# Nanobody substitutions against an Abi family protein from Pasteurella multocida

Target sequence, possibly a single domain of the protein: MKQLSNLEQFISKDRASTFLKFSKGCDIKALNLYFWNVEISCELLKVISGFEVYIRNAILNGIDNSLQDGLFNITFLGALKKKHLSSIFKKVKEIDKNIKFNPKNNIDKSNPIPNLNLAYKSKVVADMKFSFWEDVLNNKVLQSSLNLRIAFPHIPQGKTTSDIQKCIKKIRMIRNRICHNEHLLKKDIMGTLEEIFEVIGYISPDLVEFERNKEQVTNLLRLKPI

Starting nanobody (VHH): QVQLQESGGGLVQAGGSLRLSCAASGSSSSFKDMDWDRQAPGKQRELVATIDDEEIAYYADSVKGRFTISRDNAKNTVYLQMNSLKPEDTAVYYCNAEQKNSRGDLRDYWGQGTQVTVSS

Here is the predicted structure of the unmutated complex.
Amino acid sequence: MKQLSNLEQFISKDRASTFLKFSKGCDIKALNLYFWNVEISCELLKVISGFEVYIRNAILNGIDNSLQDGLFNITFLGALKKKHLSSIFKKVKEIDKNIKFNPKNNIDKSNPIPNLNLAYKSKVVADMKFSFWEDVLNNKVLQSSLNLRIAFPHIPQGKTTSDIQKCIKKIRMIRNRICHNEHLLKKDIMGTLEEIFEVIGYISPDLVEFERNKEQVTNLLRLKPI
Amino acid sequence: QVQLQESGGGLVQAGGSLRLSCAASGSSSSFKDMDWDRQAPGKQRELVATIDDEEIAYYADSVKGRFTISRDNAKNTVYLQMNSLKPEDTAVYYCNAEQKNSRGDLRDYWGQGTQVTVSS
């Protein structure tokens, strides 16, 4: 197959017409652009995947140094959005059948948040969605207690947990677009890559150097078939 | 049937400001990305600014710091505030709105364009 029109019945008219329009009606260039978008989406997702792991572990290090019992601090848990509290206790109840706490009910003397065995922490962390890590920096208990320089040793002066959360949200939205097979043709891909490197740099400049040396997004941007 | 109508174009002196609007009608469904593109005489159409349904915006380098895109999702309307205008900003400005259909495919809708002329 040498033209995008050869794929139309397999990818739909609307999707094919989008790439044809960006290629100014050139069907051969449209096919090249279609596959280029797949390639650059995959390469950007590799960088985003590393970012997600680095951010999760940085936030965890900050939590563990800021709060007694870390993630399982009772005041911190009580300040979480109900969806996150429910996700935590779904996993906790799989591990420990004796836990009676119901995260859907009001937190009071008849339904108190229990003291959790810290041995459960690693399994709970592994199960949390990235949206939890996005939201956790705005948790009021953590905001009042967090030494941000423990989590982000190289963060510039004047940056706050809100600035980091805003950046994480932008990157999650791009990730979701890739995972839904939505094209990136109108997205500022280089700007997204630089935002990722900026926030990784708050953790470690060595991580930025490592990611810059292996990423292929920059190379693919040079090769865009117009 | 979705229809986009641009307004706010006109003639302005260099250093001046204009505000473009684009209202989408003919659908109760929300839009994903909404964009402003432009086409100068003898040139290819280019992206100027885009804003997604979470109100995260991106700009062409040539307009960063001078132009601001915004949207009102309740009115299905996108705006472009253009400050510090230069003669090279002279173009027809087109509104684009992206909408996901029932099969999950993205479809682009385009307006007819509005002329912006910046005199020296």
């Amino acid at each position: 197959m040498k033209q995008l029109s050869n794929l139309e019945q397999f990818i739909s008219k609307d999707r094919a017409s989008t790439f044809l329009k960006f290629s100014k009606g050139c069907d051969i260039k449209a096919l090249n652009l279609y596959f280029w978008n797949v390639e650059i989406s995959c390469e950007l997702l590799k960088v985003i995947s590393g970012f997600e792991v680095y951010i999760r572990n940085a936030i965890l290090n900050g939590i563990d140094n800021s709060l007694q019992d870390g993630l399982f601090n009772i005041t911190f848990l009580g300040a979480l959005k109900k969806k996150h509290l429910s996700s935590i206790f779904k996993k906790v109840k799989e591990i420990d059948k004796n836990i009676k706490f119901n995260p859907k009910n009001n937190i009071d003397k008849s339904n108190p948040i229990p003291n959790l065995n810290l041995a459960y922490k690693s399994k709970v962390v592994a199960d949390m969605k990235f949206s939890f890590w996005e939201d956790v920096l705005n948790n009021k208990v953590l905001q009042s207690s967090l030494n941000l320089r423990i989590a982000f040793p190289h963060i510039p002066q004047g940056k706050t947990t809100s600035d980091i959360q805003k950046c994480i949200k932008k990157i999650r939205m791009i990730r979701n677009r890739i995972c839904h097979n939505e094209h990136l043709l109108k997205k500022d891909i280089m700007g997204t890559l630089e935002e990722i490197f900026e926030v990784i740099g708050y953790i470690s400049p060595d991580l930025v150097e490592f990611e810059r040396n292996k990423e292929q997004v920059t190379n693919l941007l040079r090769l865009k078939p117009i | 049937q979705v229809q986009l109508q641009e307004s706010g174009g006109g003639l302005v002196q260099a250093g001046g400001s204009l505000r473009l609007s684009c209202a989408a009608s003919g659908s109760s469904s929300s839009f994903k990305d909404m964009d402003w593109d432009r086409q100068a005489p003898g040139k290819q159409r280019e992206l100027v600014a885009t804003i997604d349904d979470e109100e995260i915006a991106y700009y062409a380098d040539s307009v960063k710091g001078r132009f601001t895109i915004s949207r009102d999702n309740a009115k299905n309307t996108v705006y472009l505030q253009m400050n510090s205008l230069k003669p090279e900003d002279t173009a027809v400005y087109y509104c684009n709105a992206e909408q996901k259909n029932s099969r999950g495919d993205l479809r682009d809708y385009w307006g007819q364009g509005t002329q912006v002329t910046v005199s020296s």

The site on the target was highly charged, combining helix residues such as Asp14, Met173 and Arg177 with loop residues such as Ser12, Glu182, Lys186 and Lys187. The starting binder met it largely through salt bridges from CDR1 and CDR3. Numbering is sequential along each chain rather than by an antibody scheme, and all substitutions were in the binder. Every structure and binding outcome here was computed, not measured.

## p.Lys32Gly

After p.Lys32Gly, the binder was predicted to bind about as before. Lys32 in CDR1 had formed a salt bridge with target Glu182, which glycine cannot make. The bridge therefore seemed dispensable, although the variant's pose was uncertain. The starting design remained the best design so far.

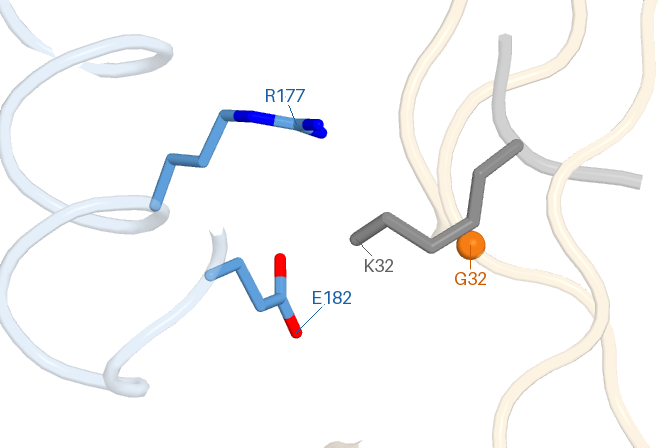
The p.Lys32Gly substitution near target Arg177 and Glu182, with the old residue in gray, the new one in orange and target residues in blue. In every panel, a dashed line is a polar contact in that particular model; the text counts only contacts that most of the models share.

## p.Leu106His and p.Asp108Glu

Where p.Leu106His and p.Asp108Glu were made, predicted affinity slipped, and neither was kept. In CDR3, Leu106 had rested against target Glu182, while Asp108 had paired with target Lys186. A polar ring or a longer acid may have fitted poorly, but neither could be placed reliably.

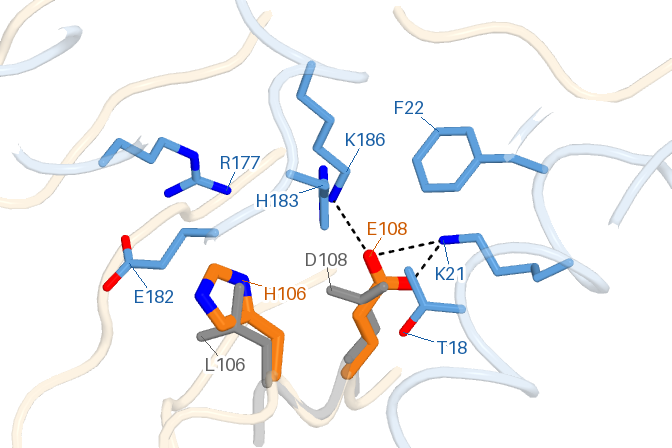
The p.Leu106His and p.Asp108Glu substitutions, with target residues including Lys21, Glu182 and Lys186.

## p.Asn96Trp and p.Arg107His

Applying p.Asn96Trp and p.Arg107His yielded predicted binding comparable to that of the best design so far, which stayed in place. Tryptophan replaced a hydrogen bond to target Lys186 with packing, and histidine lay against target Asp14 where arginine had made a salt bridge. Binder Asp37 picked up a salt bridge to target Lys186, while binder Asp108 left that lysine for a salt bridge and backbone hydrogen bond with target Lys21. These gains and losses may have cancelled.

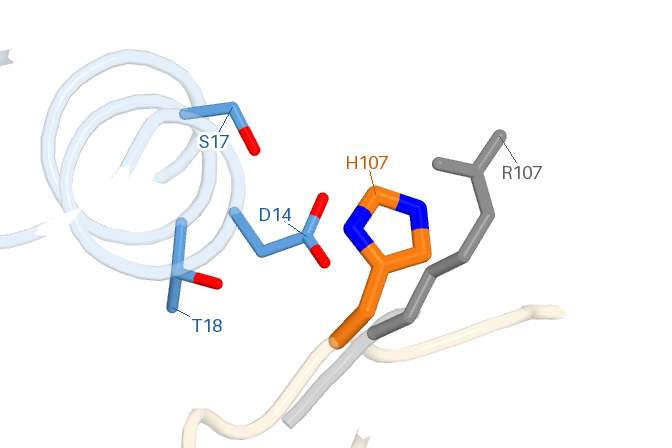
The p.Arg107His substitution beside target Asp14, Ser17 and Thr18.

## p.Lys32Asn and p.Leu106Met

Compared with the best design so far, p.Lys32Asn with p.Leu106Met produced looser predicted binding and was dropped. Both original residues had contacted target Glu182, and the new arrangement was unclear. Since glycine had been tolerated at position 32, exchanging branched leucine for flexible methionine was a plausible cause, though it was not tested alone.

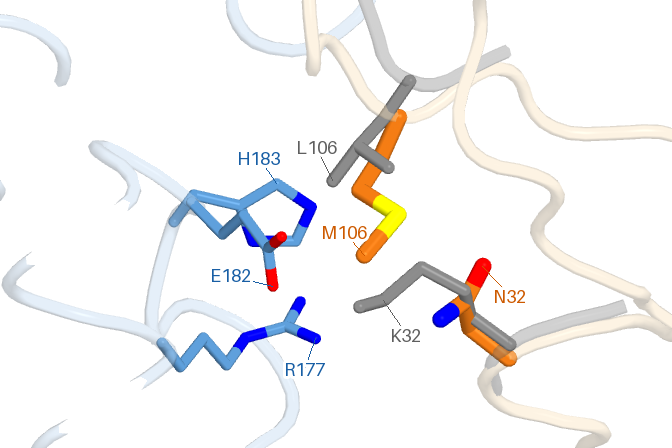
The p.Lys32Asn and p.Leu106Met substitutions near target Arg177, Glu182 and His183.

## p.Asp52Tyr and p.Leu106Asn

With p.Asp52Tyr and p.Leu106Asn, the modelled association deteriorated, and the pair was set aside. Asp52 in CDR2 had lacked a consistent target partner, whereas Leu106 had leaned on target Glu182. No dependable pose emerged to distinguish an effect of tyrosine's bulk from the loss of leucine's nonpolar surface.

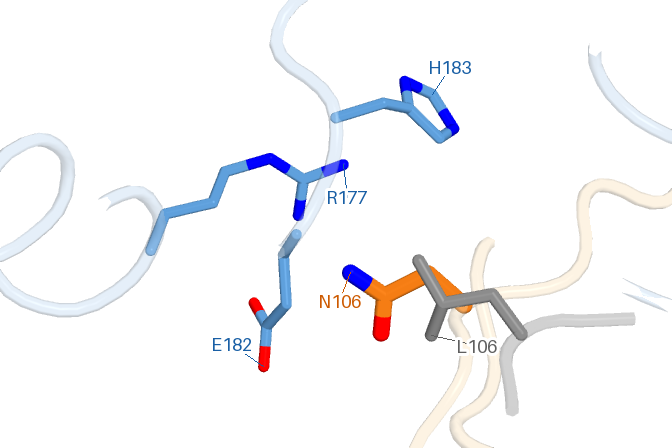
The p.Leu106Asn substitution near target Arg177, Glu182 and His183.

## p.Lys32Pro and p.Glu98Met

After p.Lys32Pro and p.Glu98Met, the binder was expected to bind more loosely, so neither was retained. The substitutions removed the charges that had paired with target Glu182 and Arg177, respectively. Proline may also have constrained CDR1, but the variant's geometry was too uncertain to tell.

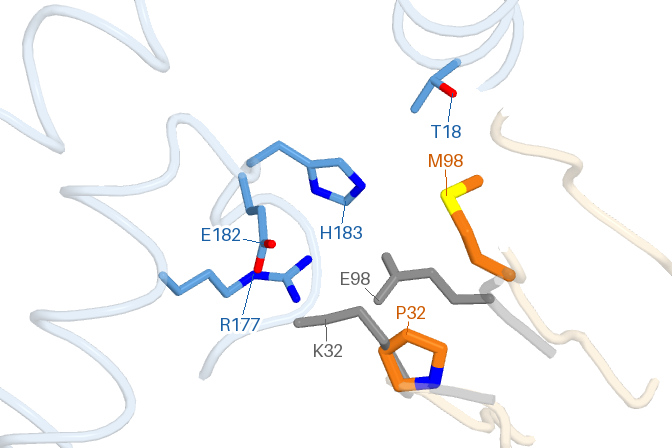
The p.Lys32Pro and p.Glu98Met variant laid onto the earlier design's pose, with target Thr18, Arg177, Glu182 and His183.

## p.Glu98Ser and p.Asp105Tyr

Where p.Glu98Ser and p.Asp105Tyr were introduced, computed affinity fell, and the variant was discarded. Binder Glu98 had bridged to target Arg177, and binder Asp105 had hydrogen-bonded to target Ser12. The new contacts could not be established, but removing acids from CDR3 plausibly weakened its match to a site rich in basic residues.

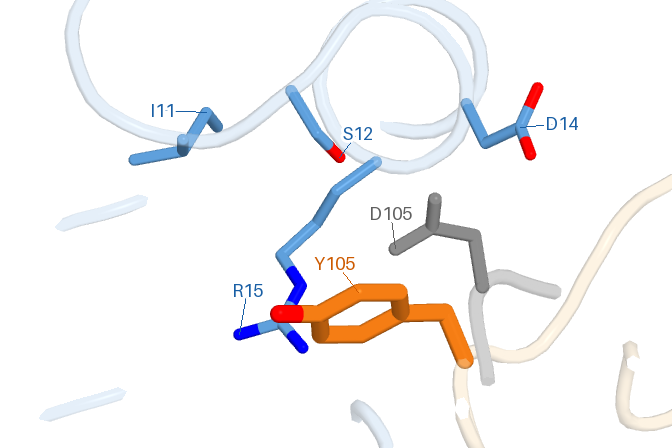
The p.Asp105Tyr substitution beside target Ile11, Ser12, Asp14 and Arg15.

## p.Asp35Asn and p.Leu106Tyr

Applied together, p.Asp35Asn and p.Leu106Tyr yielded a binder predicted to be looser, which was not carried forward. Asparagine kept aspartate's shape without the charge that had paired with target Lys186. Tyrosine put a large ring where leucine had met target Glu182. With no trustworthy pose, either could have been responsible.

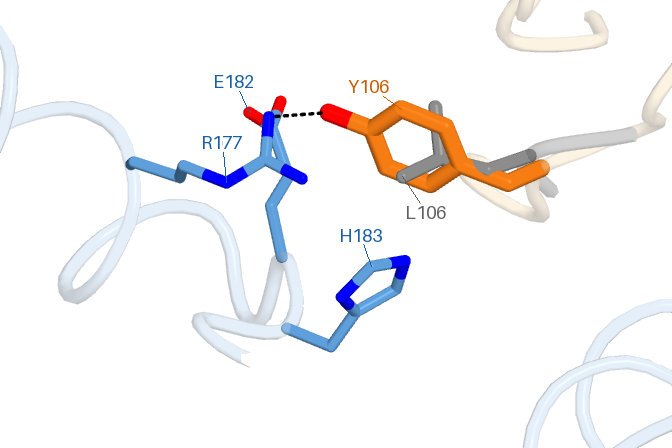
The p.Leu106Tyr substitution near target Arg177, Glu182 and His183.

## p.Ile56His and p.Tyr58Phe

Against the best design so far, p.Ile56His with p.Tyr58Phe produced roughly equivalent predicted binding and was not adopted. In CDR2, Ile56 had grazed target Lys170 and Met173, and Tyr58 had grazed target Ile174. His56 now packed against target Lys169 and Met173, and Phe58 against target Lys170. Binder Glu98 also gained a salt bridge to target Lys186, so added contacts alone did not guarantee a better prediction.

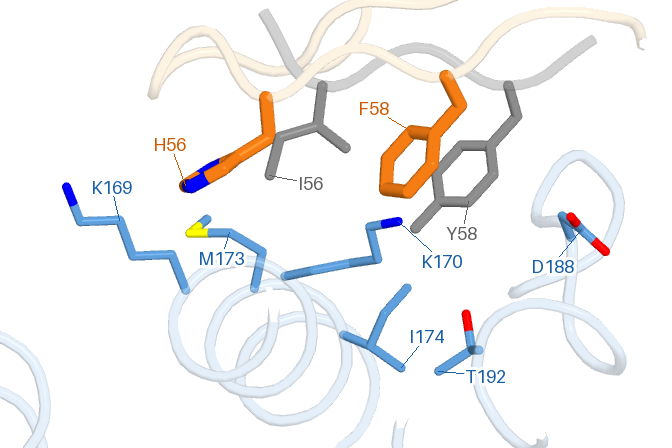
The p.Ile56His and p.Tyr58Phe substitutions, with target residues including Lys169, Lys170, Met173 and Ile174.

## p.Asp35Glu and p.Asp105Thr

With p.Asp35Glu and p.Asp105Thr, the predicted association weakened, and both were dropped. The first lengthened the acid that had paired with target Lys186. The second put a neutral, branched residue in place of the one bonded to target Ser12. Neither side chain could be located with confidence.

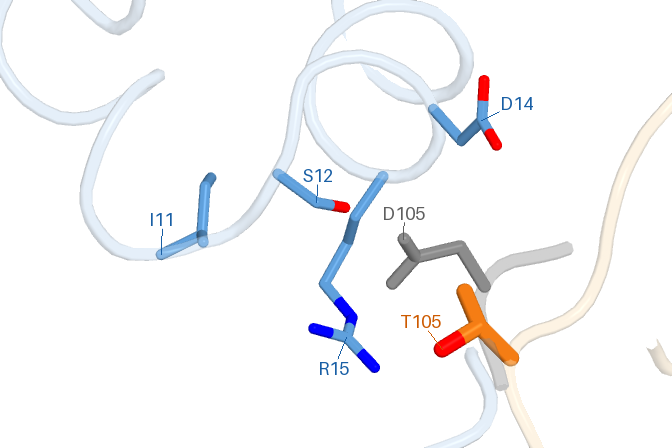
The p.Asp105Thr substitution beside target Ile11, Ser12, Asp14 and Arg15.

## p.Asp35Glu and p.Asp105Glu

After p.Asp35Glu and p.Asp105Glu, the binder was predicted to bind much like the starting design, still the best design so far. Whether the contacts with target Lys186 and Ser12 survived was unclear. However, this variant differed from the preceding one only at position 105, where glutamate fared better than threonine, suggesting that negative charge mattered there.

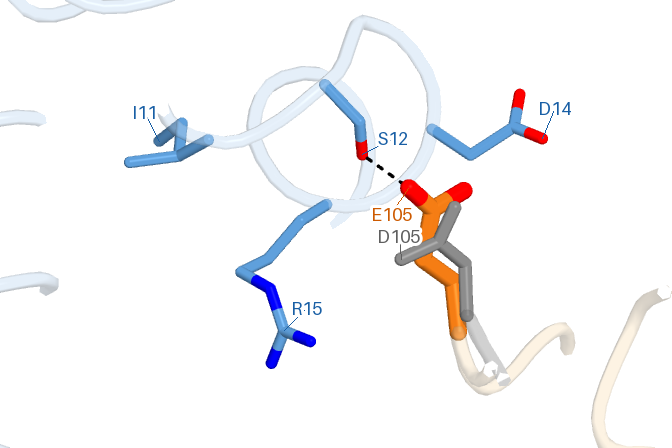
The p.Asp105Glu substitution beside target Ile11, Ser12, Asp14 and Arg15.

## p.Asp33Gly and p.Asp35Ile

Where p.Asp33Gly and p.Asp35Ile were made, modelled affinity declined, and neither was kept. Binder Asp33 had formed salt bridges with target Arg177 and Lys187, and binder Asp35 with target Lys186. The new pose was unresolved, but this basic patch probably needed the countercharge that CDR1 had supplied.

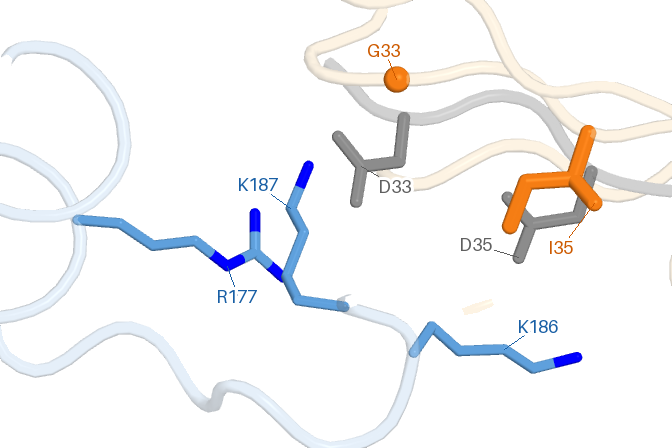
The p.Asp33Gly and p.Asp35Ile substitutions near target Arg177, Lys186 and Lys187.

## p.Asp105Val and p.Arg107Pro

Applying p.Asp105Val and p.Arg107Pro yielded looser predicted binding, and the pair was left behind. Valine's side chain could not reproduce the hydrogen bond to target Ser12, nor proline the salt bridge to target Asp14. Proline might also have bent CDR3, though there was no reliable structure to check.

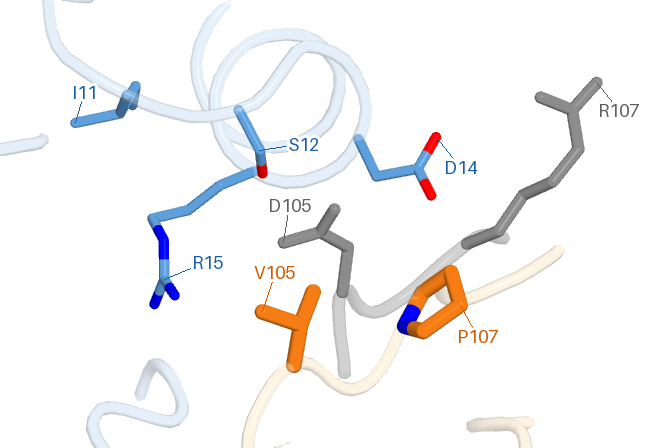
The p.Asp105Val and p.Arg107Pro substitutions beside target Ile11, Ser12, Asp14 and Arg15.

## p.Leu106Pro

Compared with the best design so far, p.Leu106Pro produced weaker computed binding and was rejected. Its placement was uncertain, so altered backbone shape and lost packing against target Glu182 were both possible causes. Every variant replacing Leu106 fared worse, consistent with a preference for leucine's shape, although only this one isolated the position.

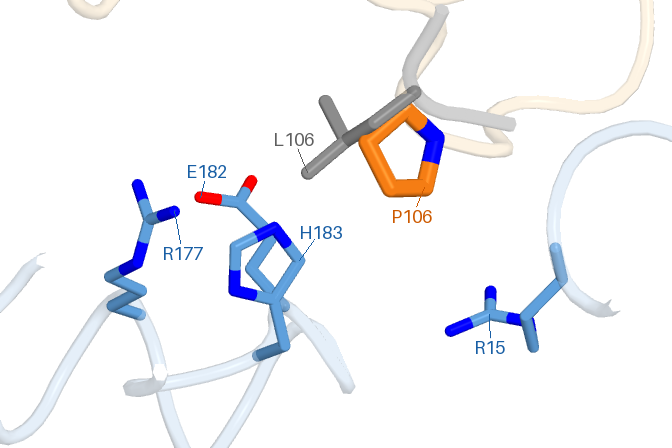
The p.Leu106Pro substitution near target Arg15, Arg177, Glu182 and His183.

## p.Glu54Thr and p.Glu55Gly

With p.Glu54Thr and p.Glu55Gly, the modelled association improved, and this variant became the best design so far. Glu54 in CDR2 had packed against target Met173, whereas Thr54 only brushed target Lys169 and Met173. Position 55 had no lasting contact before or after. Binder Glu98 gained packing and a salt bridge with target Lys186, but that bridge had appeared earlier without benefit, so the contacts did not clearly explain the result.

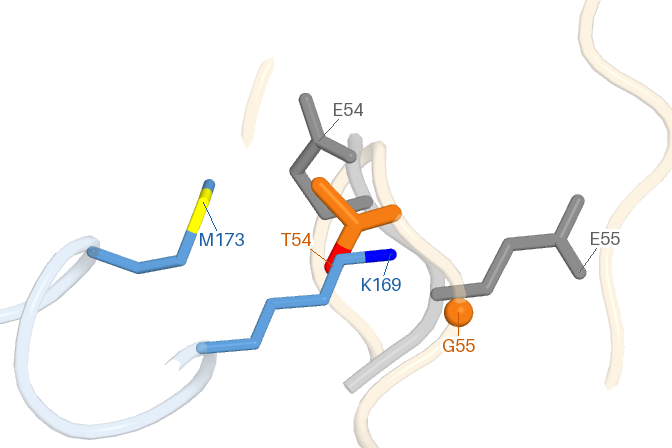
The p.Glu54Thr and p.Glu55Gly substitutions near target Lys169 and Met173.

## p.Asp108Leu

Where p.Asp108Leu was added to that design, predicted affinity climbed sharply, and the substitution was kept. Aspartate had formed a salt bridge with target Lys186. Leucine instead lay against Ser17 and Lys21 on a target helix, with a backbone hydrogen bond to Ser17. Its nonpolar side chain probably suited the hydrocarbon stem of Lys21.

The binder's acids also regrouped, which may have contributed. Asp33 traded its salt bridge to target Lys187 for packing and a bridge with Lys186, and Asp35 gained a bridge to target Lys21. Binder Ile56 and Tyr58 lost their packing against target Lys170 and Asp188, respectively.

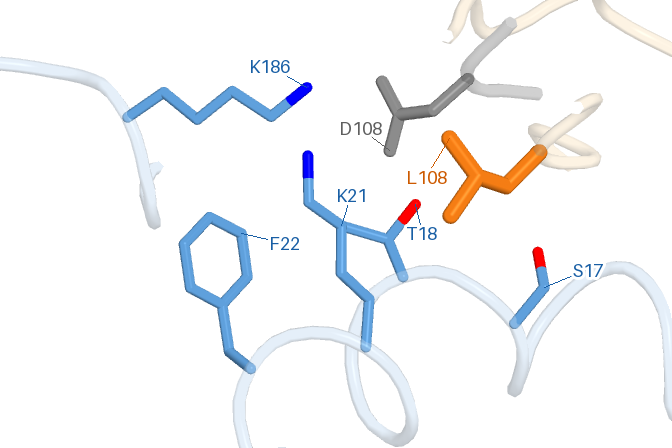
The p.Asp108Leu substitution with target Ser17, Thr18, Lys21, Phe22 and Lys186.

## p.Tyr58Asp and p.Lys100His

Applied to the best design so far, p.Tyr58Asp and p.Lys100His yielded a binder predicted to be tighter, and both were retained. Tyr58 had only skimmed target Lys186, and Asp58 found no regular partner. In CDR3, His100 exchanged lysine's salt bridge to target Glu182 for a hydrogen bond and packing. The ring may have fitted better, or the more negative binder may have suited the basic site. Neither substitution was tested alone.

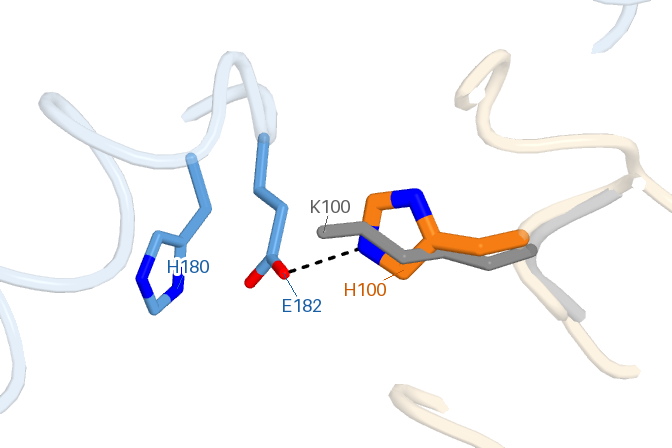
The p.Lys100His substitution beside target His180 and Glu182.

## The final design and what the predictions favored

Best design overall: QVQLQESGGGLVQAGGSLRLSCAASGSSSSFKDMDWDRQAPGKQRELVATIDDTGIADYADSVKGRFTISRDNAKNTVYLQMNSLKPEDTAVYYCNAEQHNSRGDLRLYWGQGTQVTVSS

It carried p.Glu54Thr, p.Glu55Gly, p.Tyr58Asp, p.Lys100His and p.Asp108Leu. Its predicted binding was far better than that of the starting design, with moderate confidence in the modelled interface.

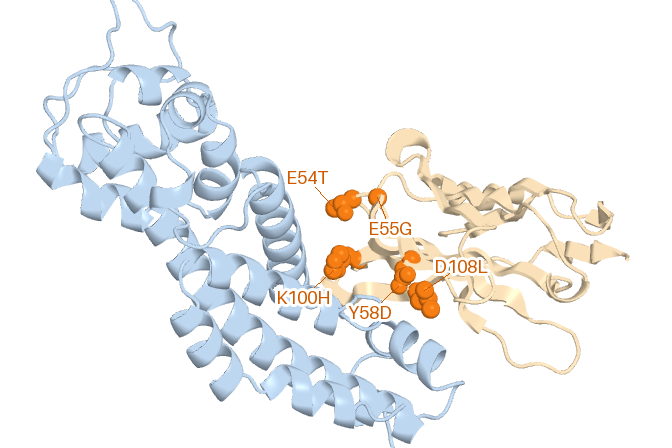
The whole final complex, with the target in pale blue, the binder in pale orange and side chains that differ from the start as orange spheres.

The predictions favored acids facing the target's basic residues. In the final model, binder Asp33 paired with target Arg177 and Lys186, binder Asp35 with target Lys21 and Lys186, and binder Asp37 and Asp52 with target Lys21 and Lys187, respectively. Binder Glu98 hydrogen-bonded to target Thr18 and His183. An acid also seemed preferred at binder position 105, next to target Ser12 and Arg15.

Packing mattered alongside charge. The clearest preference was for leucine at binder position 108, against target Ser17 and Lys21. The favored design also placed Leu106 and His100 against target Glu182, Arg107 against target Asp14, and smaller, neutral residues at positions 54 and 55, though much of that evidence came from paired substitutions.

The predictions argued against replacing Leu106, stripping the acids from positions 33, 35, 98 and 105, or putting proline into the contacting loops, again mostly on paired evidence. Extra packing at positions 56 and 58 brought no predicted benefit.